User: The target is the HigA family addiction module antidote protein from Burkholderiales.

Target sequence: MFKNGMRPIHPGEILVEDYIKPMGVSVRAVSLALHVPYSRLSEITKGERGVSADTALRLERYFGSEAQGWLNLQSAYDLRIAEMSAGKAIAKAIKPLASTT

Starting minibinder: SFYESAERLIKRLLEILEEFLALPEGVKLSEAEMARLEFVVSTLRQALERWREKLEEDGYPGEPVEKYRELKATFESLAERVKERFGV

Co-folded model of the target and the binder:
Amino acid sequence: MFKNGMRPIHPGEILVEDYIKPMGVSVRAVSLALHVPYSRLSEITKGERGVSADTALRLERYFGSEAQGWLNLQSAYDLRIAEMSAGKAIAKAIKPLASTT
Amino acid sequence: SFYESAERLIKRLLEILEEFLALPEGVKLSEAEMARLEFVVSTLRQALERWREKLEEDGYPGEPVEKYRELKATFESLAERVKERFGV
Repeated sequence: MFKNGMRPIHPGEILVEDYIKPMGVSVRAVSLALHVPYSRLSEITKGERGVSADTALRLERYFGSEAQGWLNLQSAYDLRIAEMSAGKAIAKAIKPLASTT
Repeated sequence: SFYESAERLIKRLLEILEEFLALPEGVKLSEAEMARLEFVVSTLRQALERWREKLEEDGYPGEPVEKYRELKATFESLAERVKERFGV
């Protein structure tokens, strides 16, 4: 069945499903390899913490996935969350510049 | 090993490309799905380049070379189809 694209997907879900699980490594082993606290990586995998530029660079070095790719995933997630929480209010409050004569 | 780990990653990412291509014609991807698709393609490209670099370092061992050619050909085929359908 086609996965519904309306659900926001945290970068940590991508990290777990597309990298950690297929590679057969533990979250702790990855945190050690990245030289970051276990809590930082664990919170990312749980969707409780975003992927920062620093973490993205470490992930690029370790997995070979471009740091910009991680940041793009984070930005898409943040945008979707903001749209779901505040999108209607923003649209009501702010007129597009082109609509003001 | 490097080759075993790289193969598992590449195969998983190729499966994701196949999942996108299995979507009905005319489906629009969300911003998040587009970002994931772009990331999968760029990661595959980079993973294959790292494999190629490792082959050069290891003196082109036969089995890893053969596997590289197979995975690269599959990627190029799927990536072309993904680009045609989704513009990535």

Expert: All structures and binding outcomes here are computed predictions, not measurements.

User: Binder Leu9 packs against target Tyr19, and binder Gln46 grazes target Gly64, Ser65 and Glu66. Does binding survive L9I with Q46S intact?

Expert: Yes, predicted binding is about the same. Ile9 adds target Met23, while Ser46 loses target Ser65. The start remains the best design so far, since only improvements carry forward.

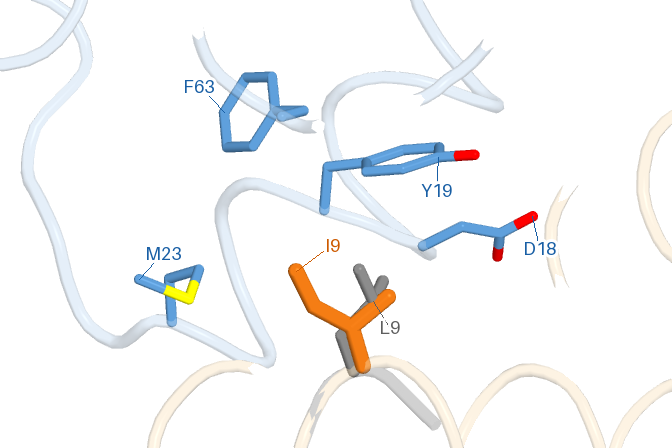
L9I, with the old side chain gray, the new one orange, and target Asp18, Tyr19, Met23 and Phe63 blue. Each close-up shows one of several predicted models, with close polar atoms joined by dashes; the text follows the consensus of the predictions, so the two can differ.

User: Binder Leu13 lightly touches target Asp18. Up, down or flat: how does L13V affect binding?

Expert: Down, in the prediction. The variant has no reliable bound pose, so leucine's length may matter more than its faint contact suggests.

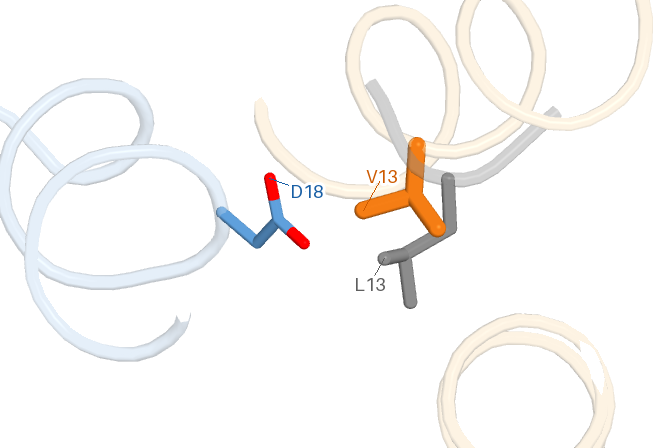
L13V beside target Asp18.

User: Binder Arg50 skims target Arg61 through Gly64. Verdict on R50Q?

Expert: Predicted to be detrimental. The binder's placement becomes uncertain; perhaps glutamine lacks the reach or charge to engage this helix end.

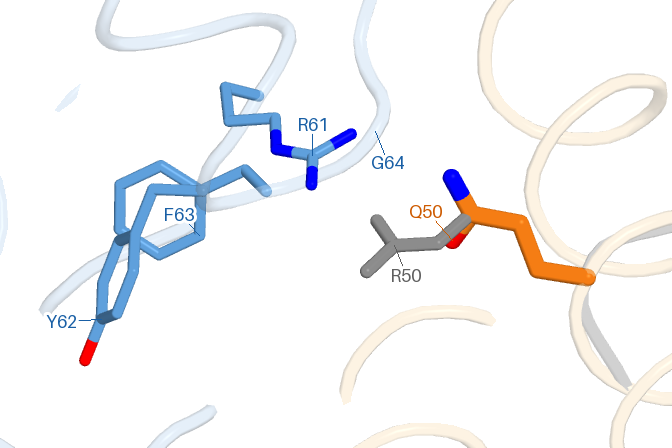
R50Q laid onto the earlier pose, with target Arg61, Tyr62, Phe63 and Gly64.

User: Binder Ile16, in the first helix, rests against target Asp18. Does I16V leave binding unchanged?

Expert: No, predicted binding rises sharply, making this the best design so far. Val16 only brushes Asp18, while binder Arg12 and Leu13 now pack against it. Trimming a methyl group may let the helix settle better, although binder Thr43 loses its hydrogen bond to target Tyr19.

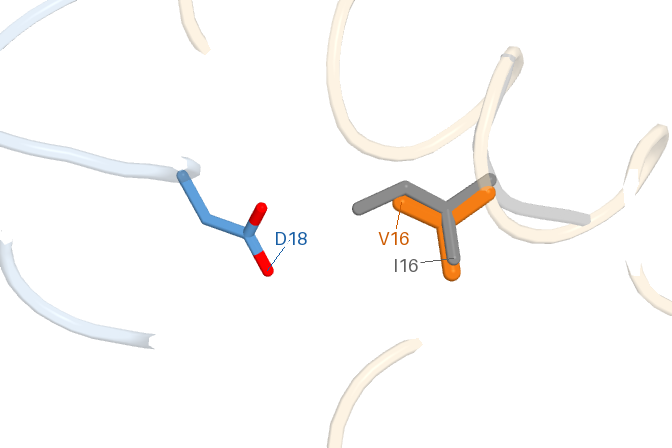
I16V beside target Asp18.

User: Binder Arg36, in the second helix, contacts target Met1 and Ile14 and forms a salt bridge with target Asp18. Which direction does binding move with R36V?

Expert: Steeply downward, as modelled. Val36 packs against target Ile9, Ile14 and Leu73, but these hydrophobic contacts apparently cannot replace the charge pair.

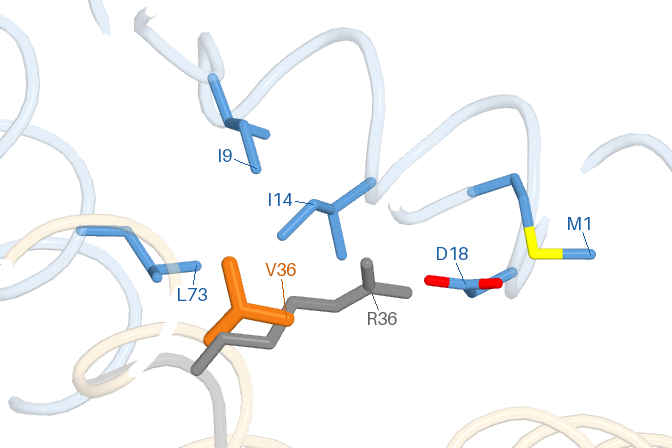
R36V with target Met1, Ile9, Ile14, Asp18 and Leu73.

User: Binder Leu9 now lies against target Tyr19 and Met23, and binder Glu33 grazes target Met1, Phe2 and Gly5. Would you expect L9Y with E33F to destabilise the complex?

Expert: Yes, it is predicted to be greatly destabilised, with no dependable pose. Either aromatic ring could crowd the interface, but their effects cannot be separated.

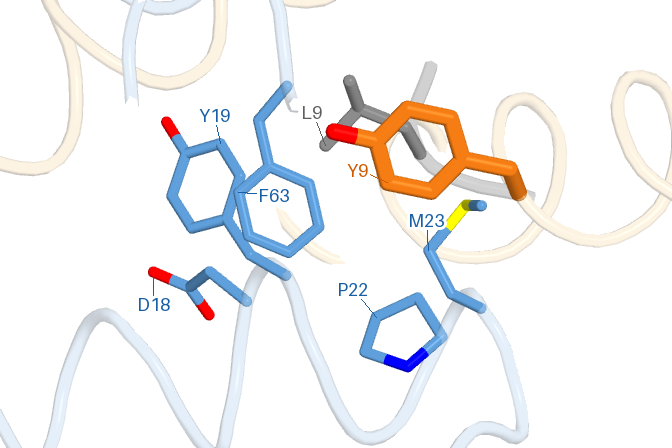
L9Y with target Asp18, Tyr19, Pro22, Met23 and Phe63.

User: Binder Arg8 touches target Pro22 and hydrogen-bonds to the target's Met23 backbone, while binder Arg36 pairs with target Asp18. Does binding survive R8F with R36F?

Expert: No, predicted binding weakens severely, and no clear pose emerges. Phenylalanine can supply neither the hydrogen bond nor the salt bridge, so both losses may contribute.

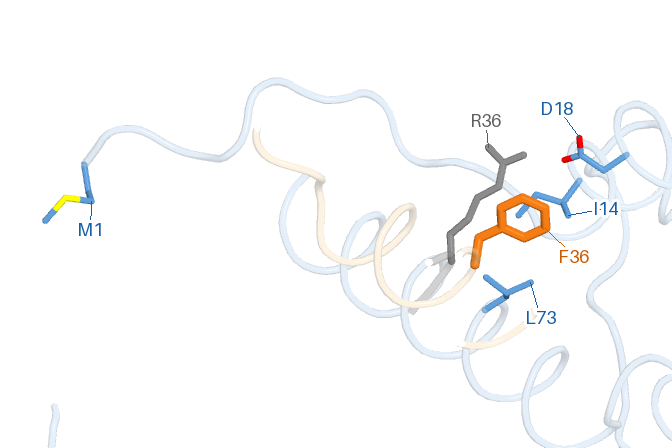
R36F with target Met1, Ile14, Asp18 and Leu73.

User: Binder Ser5 brushes target Met23, and Leu23, in the binder's loop, leans on target Phe2. Up, down or flat for S5A with L23K?

Expert: Flat, by prediction. Ala5 keeps the light touch, while Lys23 finds no lasting partner, suggesting that this loop contact is dispensable.

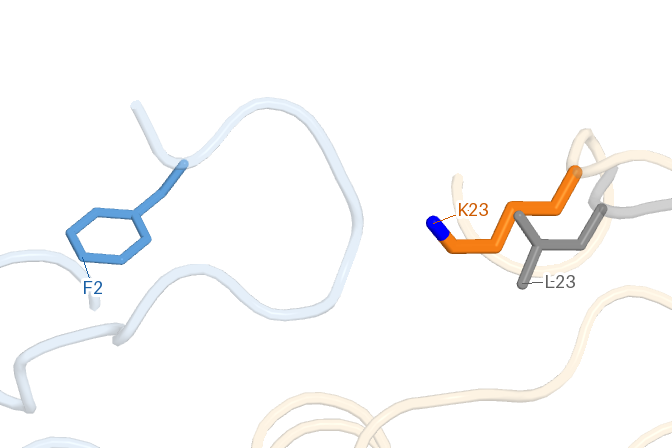
L23K beside target Phe2.

User: What is the verdict on R8W alone, replacing the arginine that meets target Pro22 and the Met23 backbone?

Expert: Strongly detrimental to predicted binding, leaving the pose uncertain. Bulky, rigid tryptophan probably cannot reach the backbone as flexible arginine does.

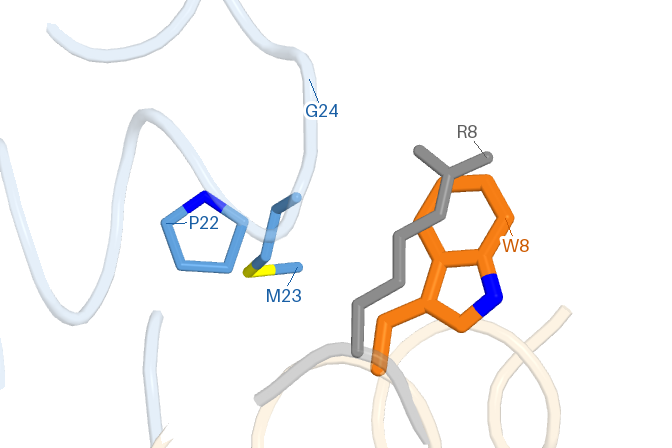
R8W with target Pro22, Met23 and Gly24.

User: Binder Phe39 sits against target Ser65, Gly69, Trp70 and Leu73. Does F39L leave binding unchanged?

Expert: No, computed binding goes up substantially, and F39L joins I16V in the best design so far. Leu39 keeps those partners. Binder Ala35 gains packing with target Asn72 and Leu73, and target Glu66 now meets binder Ser42 instead of Gln46. The smaller side chain may let the second helix seat more closely.

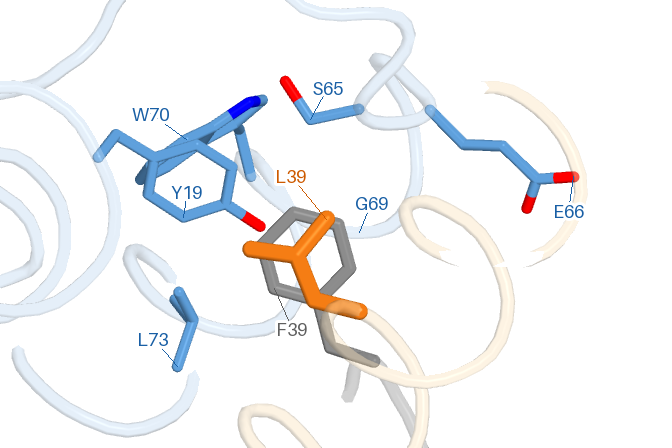
F39L with target Tyr19, Ser65, Glu66, Gly69, Trp70 and Leu73.

User: With binder Ser42 against target Glu66, which way does S42N move binding?

Expert: Nowhere; the prediction stays about level. Asn42 hydrogen-bonds to Glu66, which may merely replace bonds to water.

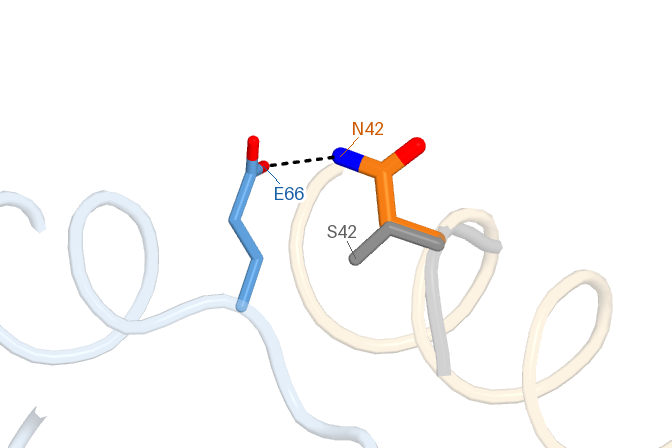
S42N beside target Glu66.

User: Binder Arg36 still contacts target Ile14 and pairs with target Asp18. Would you expect R36D to destabilise the complex?

Expert: Yes, severe destabilisation is predicted, with no trustworthy pose. Aspartate removes the salt bridge and probably repels Asp18. Together with R36V, this suggests a need for positive charge here.

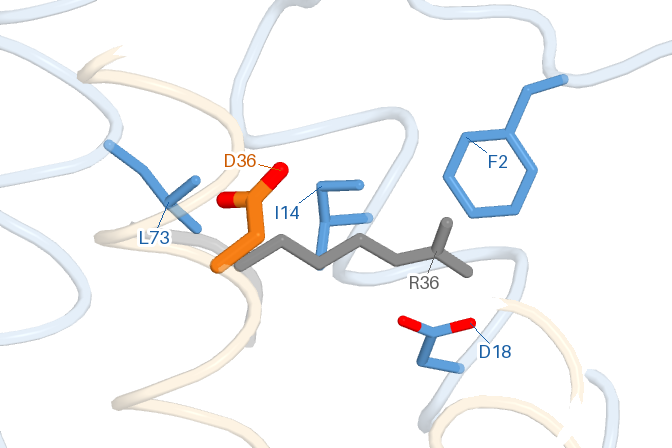
R36D laid onto the earlier pose, with target Phe2, Ile14, Asp18 and Leu73.

User: Binder Arg8 holds target Met23, and binder Leu39 covers target Ser65, Gly69, Trp70 and Leu73. Does binding survive R8L with L39A?

Expert: No, modelled binding falls sharply, and the binder cannot be placed reliably. Leu8 cannot make arginine's hydrogen bond and Ala39 may leave a hollow, but neither mutation is tested alone.

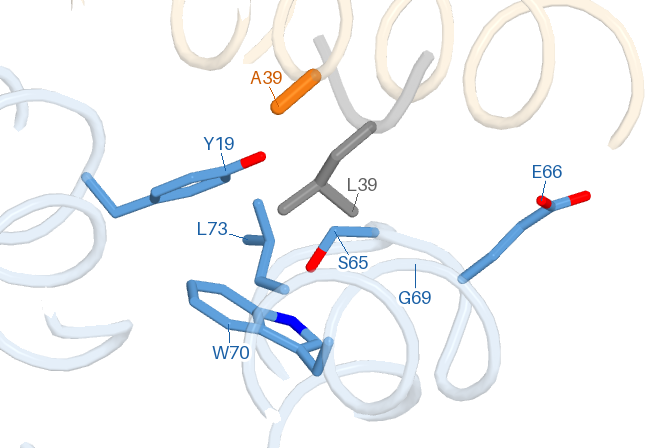
L39A with target Tyr19, Ser65, Glu66, Gly69, Trp70 and Leu73.

User: Binder Ser5 only just reaches target Met23. Up, down or flat for S5T?

Expert: Predicted flat. Thr5 packs against Met23, presumably through its added methyl group, which seems too little to matter.

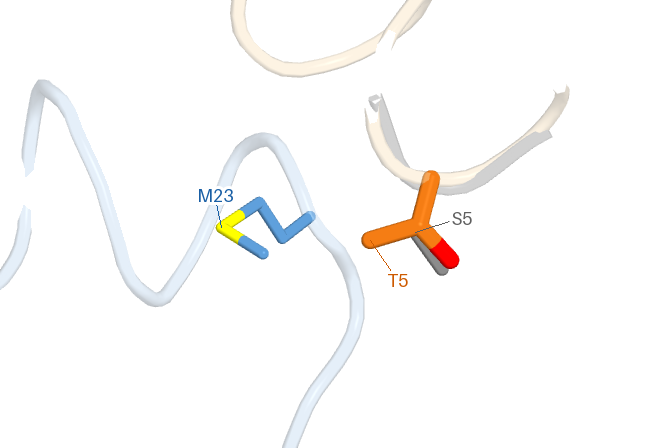
S5T beside target Met23.

User: Binder Val40 grazes target Asp18, and binder Ala47 has no consistent target contact. Verdict on V40A with A47N?

Expert: Beneficial in the prediction, so both enter the best design so far. Asn47 hydrogen-bonds to the target's Phe63 backbone, Ala40 brushes target Tyr19, and binder Leu13 shifts from Asp18 to Tyr19. The gain could reflect the new bond, the repacking or both.

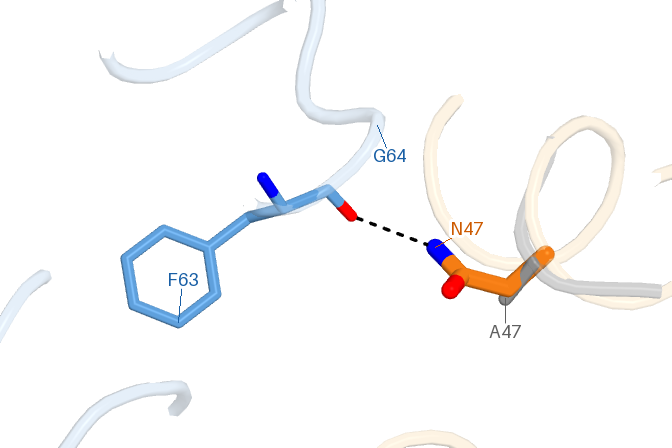
A47N with target Phe63 and Gly64.

User: Binder Leu9 packs against target Tyr19 and Met23. Does L9S leave binding unchanged?

Expert: Yes, predicted binding is essentially unchanged. Ser9 only skims Met23, and binder Thr43 loses a hydrogen bond it had regained with Tyr19. The contacts do not explain this tolerance.

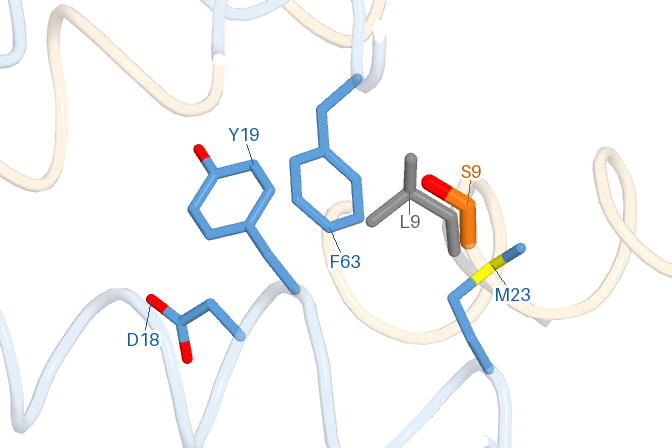
L9S with target Asp18, Tyr19, Met23 and Phe63.

User: Binder Glu19 lightly touches target Phe2. Which direction does binding move with E19F?

Expert: It stays flat, as computed. Phe19 packs against Phe2, but that residue lies in a possibly mobile terminal loop, where extra contact may be worth little.

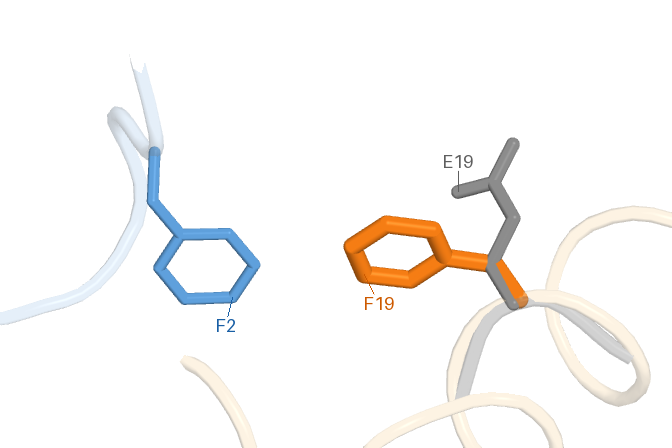
E19F beside target Phe2.

User: Binder Ala35 rests on target Asn72 and Leu73. Would you expect A35M to destabilise the complex?

Expert: No, predicted stability stays about the same. Met35 also reaches target Ala76, while binder Leu9 loses target Met23, so the changes may offset each other.

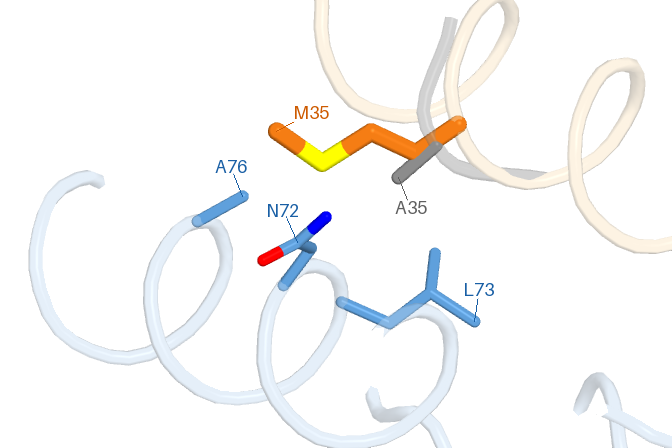
A35M with target Asn72, Leu73 and Ala76.

User: Which design is best overall?

Expert: The variant carrying I16V, F39L, V40A and A47N, which is predicted to bind far better than the start.

Its sequence: SFYESAERLIKRLLEVLEEFLALPEGVKLSEAEMARLELAVSTLRQNLERWREKLEEDGYPGEPVEKYRELKATFESLAERVKERFGV

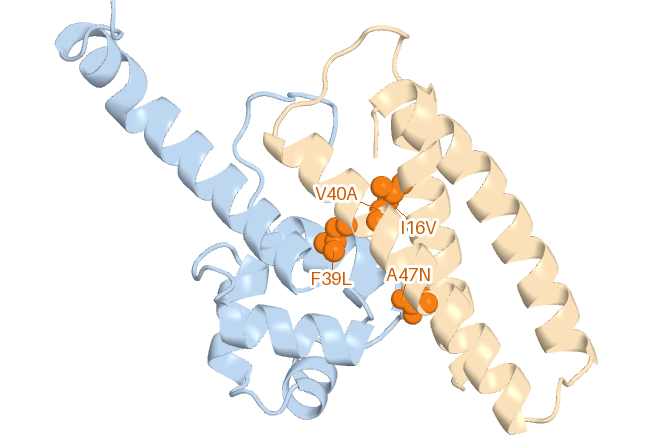
The final complex, with the target pale blue, the binder pale orange and side chains that differ from the start as orange spheres.

User: What does this target want from a binder?

Expert: The predictions favor arginines at key polar sites. Binder Arg36 and the untested Arg12 form salt bridges with target Asp18, and binder Arg8 bonds to the target's Met23 backbone. Binder Arg50 and Asn47 bond to the target backbone from Glu60 to Phe63, though Asn47 is only tested together with Ala40.

They also favor moderately sized hydrophobic side chains on the binder: Leu39 against target Ser65, Gly69 and Trp70, Leu13 against target Tyr19, and valine rather than isoleucine at position 16.

They argue against replacing binder Arg8, Arg36 or Arg50, or shortening Leu13. Extra contacts from binder positions 5, 19, 35 and 42 bring no clear predicted gain, so preserving the arginine contacts and easing the fit appear more useful than adding bulk.